Side-chain edits in a minibinder against a CarD-like protein

Target, a CarD-like/TRCF RNAP-interacting domain-containing protein from Eubacteriales: MYQPGDLIVYGNTGVCRVASIGPLDGARGADRDRRYYSLSMVNGSGSIFVPVDTSVFMRPILTRDEVDALIDTLPELQGEICTERNLRLLSEQYHAAFQSHQCEDLLKLMKAVHAKGKSSGLQGKTLGMTDQRYQKKAEELIYGEFSVVLGIPYDQVERYIADRLDAGVLKAAGQDES

Starting binder, 77 residues: MQLLVLPGKDGKTVILIKVFRGKRAEVIVPITLPPYDLLKKLEKFLKKNFKGFKDERAFNQIASFVQDDADAERKSQ

At the site, the binder's first strand paired with target Ser47 and Phe49. Its first helix faced target Arg88, His95 and Arg133, and its second crossed the surface around target Tyr10 to Thr13. All structures and binding effects reported here were computed; none was measured. Each variant was made from, and compared with, the best design so far, called the template.

Gln61→Phe replaced a residue in the binder's second helix that lay against target Met41. The edit weakened predicted binding. The variant could not be placed reliably on the target; a rigid ring may have fitted poorly where a flexible, polar side chain had been.

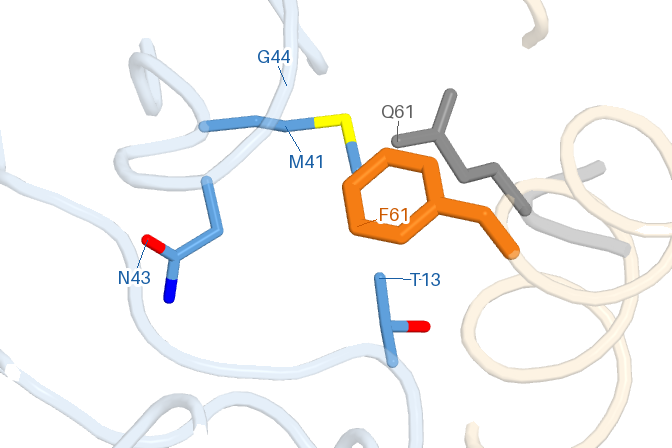
Gln61→Phe overlaid on the template's pose near target Met41 and Asn43, with the old side chain gray, the new one orange and target residues blue. In every panel, a dashed line is a polar contact in that particular model; the text follows the consensus of the predictions, so the two can differ.

Asp68→Glu lengthened a second-helix side chain. The aspartate touched target Gly11, Asn12 and Val56, and hydrogen-bonded to Thr13 and the backbone of Asn12 and Thr13. The template was predicted to be by far the better binder. No dependable pose emerged, suggesting that the right charge was insufficient without the right reach.

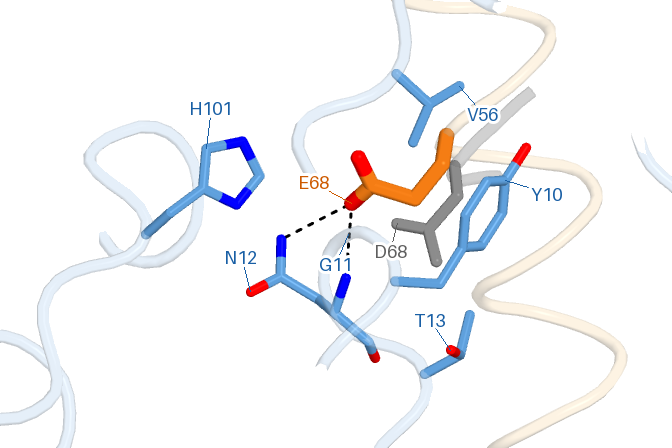
Asp68→Glu beside target Gly11, Asn12, Thr13 and Val56.

Leu39→Met altered a first-helix residue resting on target Arg133. This was expected to leave the complex about as stable, and the template was kept. Methionine only grazed the arginine, so the leucine's contact may have contributed little.

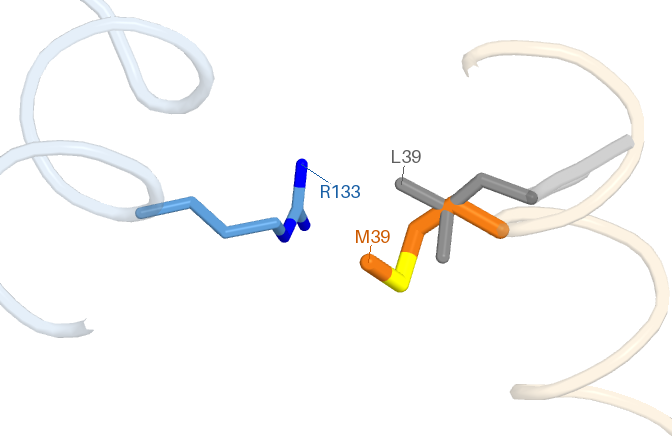
Leu39→Met beside target Arg133.

Tyr36→Asn removed a ring from the binder's first helix that leaned on target Arg88 and Ser91. Modelled binding weakened. The variant's placement was uncertain, but the short amide probably could not cover the same stretch of target helix.

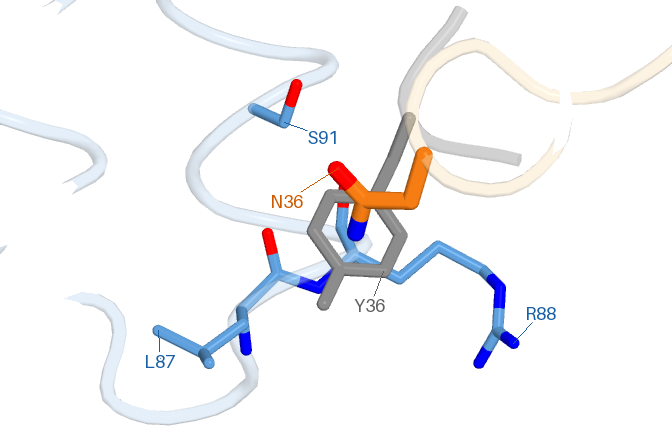
Binder Tyr36→Asn overlaid on the template's pose near target Leu87, Arg88 and Ser91.

Asp68→Leu put a hydrocarbon in place of the carboxylate bonded to target Asn12 and Thr13. The template was predicted to bind far better. No reliable pose was obtained. Leucine resembles aspartate in shape but cannot accept hydrogen bonds through its side chain, a likely cause.

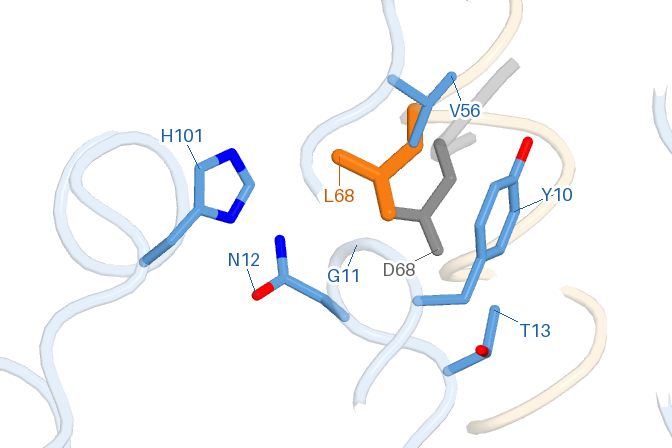
Asp68→Leu beside target Gly11, Asn12, Thr13 and Val56.

Leu3→Asn changed the binder strand residue whose backbone hydrogen-bonded to target Ser47 and Phe49. The complex was expected to be much weaker. Its geometry was uncertain; asparagine is polar and suits strands poorly, and may have unsettled the pairing.

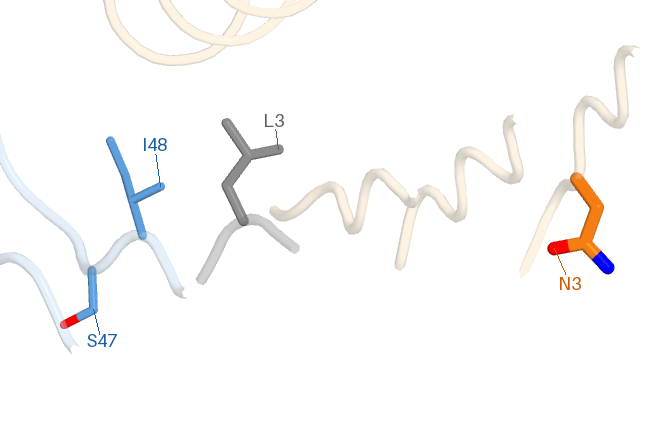
Leu3→Asn overlaid on the template's pose near target Ser47 and Ile48.

Asp68→Tyr set a large ring where aspartate nestled against target Gly11 to Thr13. Predicted binding fell sharply. The variant found no convincing pose, plausibly because tyrosine was too long to reproduce the close hydrogen bonds.

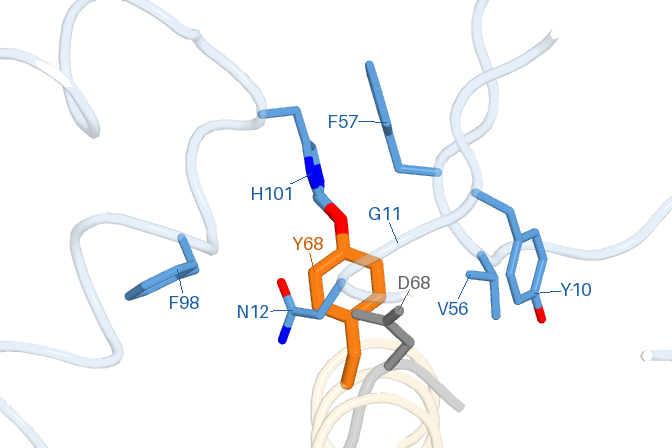
Asp68→Tyr near target Asn12, Val56, Phe98 and His101.

Leu3→Ser shortened the side chain at the strand pairing with target Ser47 and Phe49. The template remained much the better binder in the prediction. Again no pose could be trusted. Serine has the backbone groups needed for pairing, so the loss of hydrophobic bulk was a likelier explanation.

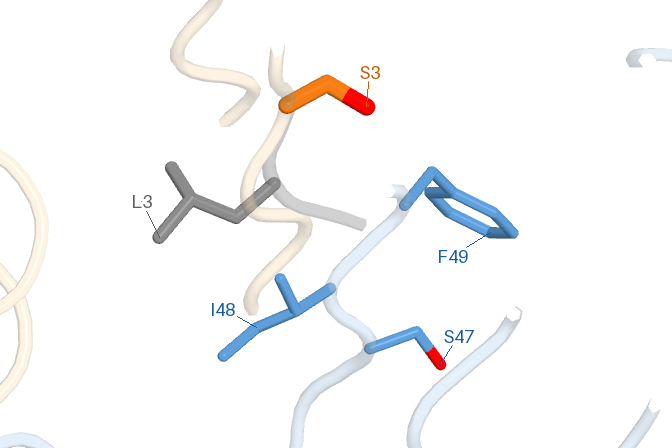
Leu3→Ser beside target Ser47, Ile48 and Phe49.

Asp37→Gly removed the first-helix side chain that formed a salt bridge with target Arg88. This was expected to weaken the complex. Glycine made no lasting contact; elsewhere, binder Lys9 reached target Gly29 and binder Ala72 left target Ser55. The lost charge pair probably mattered, although glycine may also have loosened the helix.

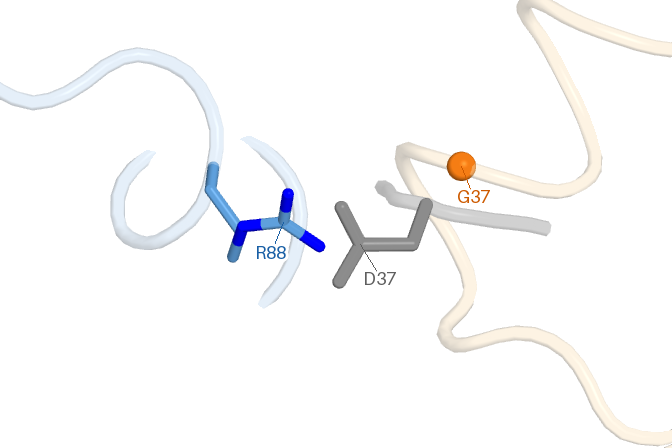
Asp37→Gly beside target Arg88.

Leu39→Phe made the binder residue lying on target Arg133 aromatic. Predicted binding strengthened greatly, and this variant became the template. The ring also lay on Arg133, perhaps offering it a broader face. Binder Leu3 gained contact with target Ile48, and binder Arg57 with target Glu140 and Tyr154, while binder Asp68 lost its hydrogen bonds to Thr13. The benefit may therefore have come partly from a resettled interface.

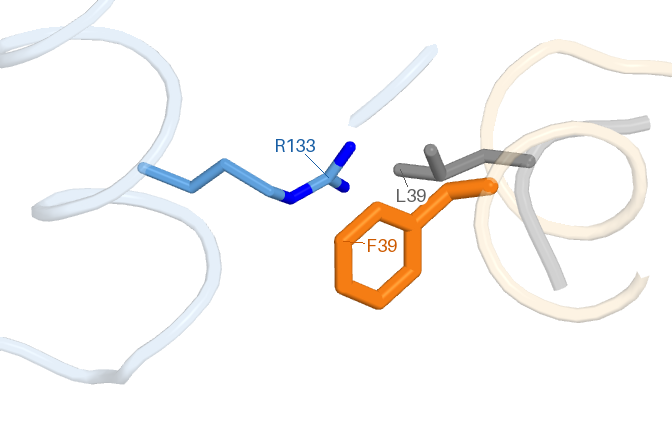
Leu39→Phe beside target Arg133.

Asp69→Asn neutralized a second-helix residue that only brushed target Tyr10 and Val56. The variant was predicted to outperform the template and replaced it, carrying Phe39 forward. Asn69 hydrogen-bonded to Tyr10, and binder Gln2 to target Arg28. Binder Asp68 regained its bonds to Thr13, though it lost one to Asn12. Removing an adjacent negative charge may have helped Asp68 settle.

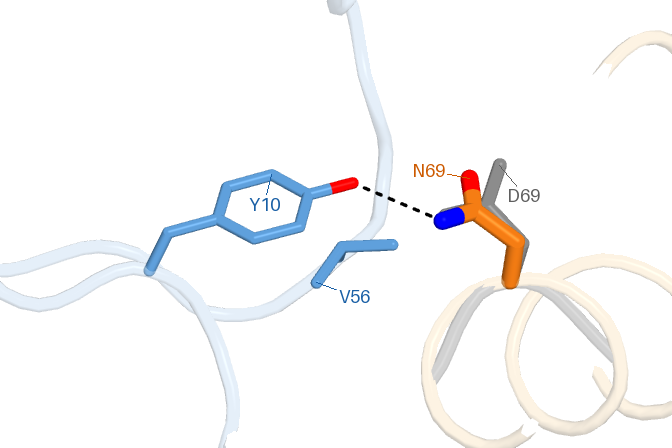
Asp69→Asn beside target Tyr10 and Val56.

Leu3→Gln changed the strand residue that paired with target Ser47 and Phe49 and now also touched Ile48. The expected result was a much weaker complex. Glutamine preserved all these contacts, though others lapsed, including binder Gln2 with target Arg28 and binder Leu6 with target Ala30. The local contacts did not explain the drop, but three unfavorable polar replacements suggested a need for hydrophobic character.

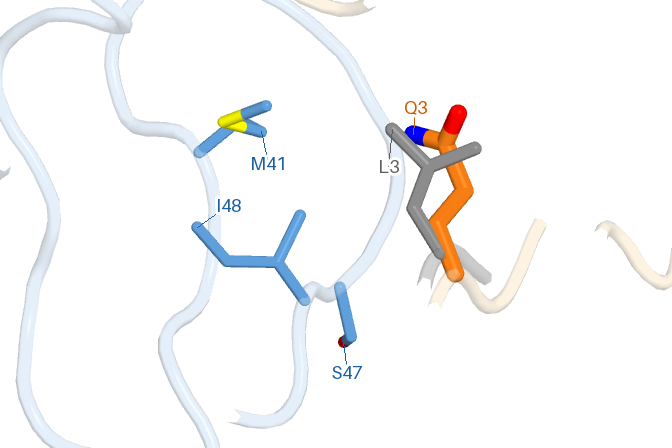
Leu3→Gln beside target Met41, Ser47 and Ile48.

Phe39→Gln exchanged the binder's ring on target Arg133 for an amide. Modelled binding stayed about the same, and Phe39 was retained. Glutamine both lay against Arg133 and hydrogen-bonded to it. Binder Glu43, Phe59 and Asn60 also engaged that arginine, while binder Ser64 lost its bond to target Lys137. This polar network apparently compensated, so aromaticity did not seem essential.

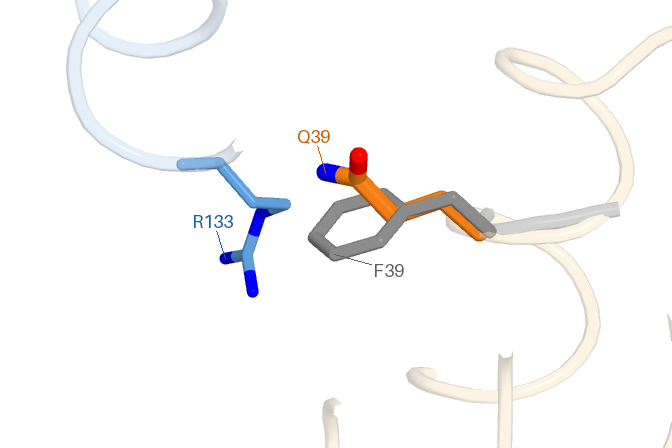
Phe39→Gln beside target Arg133.

Phe65→Ala removed a second-helix ring that covered target Tyr10, Ile48 and Val50, at a position whose backbone bonded to Thr13. The variant was predicted roughly to match the template, which was kept. Alanine scarcely reached the target, but binder Gln61 gained a backbone bond to Thr13, and binder Pro35 and Asp37 settled against target Ser91 and Arg88. These shifts may have offset the loss, or the ring mattered less than its contacts implied.

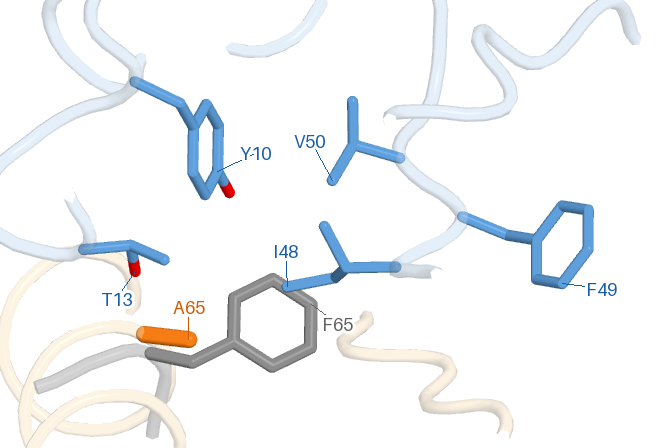
Phe65→Ala beside target Tyr10, Thr13, Ile48 and Val50.

Asp68→Tyr was revisited with Phe39 and Asn69 present, again replacing the aspartate bonded to target Asn12 and Thr13. It was expected to weaken the complex severely. Tyrosine touched target Asn12, Val56 and His101 and bonded to the backbone of Phe98. The aspartate's hydrogen bonds were gone, as was the backbone bond from binder Phe65 to Thr13, and the new contacts apparently could not replace them.

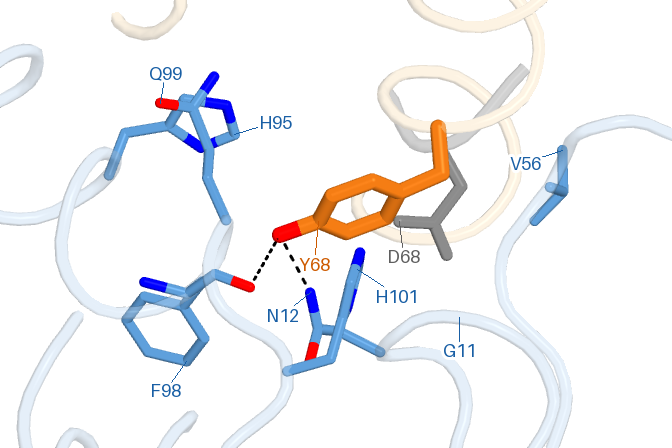
Asp68→Tyr near target Asn12, Val56, Phe98 and His101.

The best design overall carried Leu39→Phe and Asp69→Asn. It was predicted to bind far better than the starting binder, with a confidently modelled interface.

Final binder: MQLLVLPGKDGKTVILIKVFRGKRAEVIVPITLPPYDLFKKLEKFLKKNFKGFKDERAFNQIASFVQDNADAERKSQ

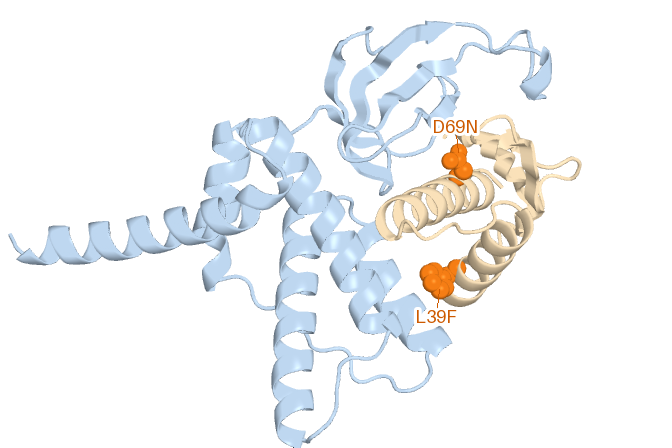
The final complex, with the target pale blue, the binder pale orange, and the side chains of Phe39 and Asn69 as orange spheres.

The predictions favored two anchors above all: a short carboxylate, binder Asp68, against target Gly11 to Thr13, and a hydrophobic Leu3 in the strand paired with target Ser47 and Phe49. Longer or nonpolar side chains at 68 and polar ones at 3 were the changes most to be avoided. Binder Tyr36 and Asp37 at target Arg88, and Gln61 at target Met41, were also preferred, though each was compared with only one alternative.

Facing target Arg133, the predictions favored phenylalanine at binder position 39 over leucine, with methionine resembling leucine and glutamine matching phenylalanine in the later template. Beside target Tyr10, they favored a neutral amide over an acid at binder position 69. Position 65 tolerated alanine, so extensive contact alone did not mark a residue as essential to predicted binding.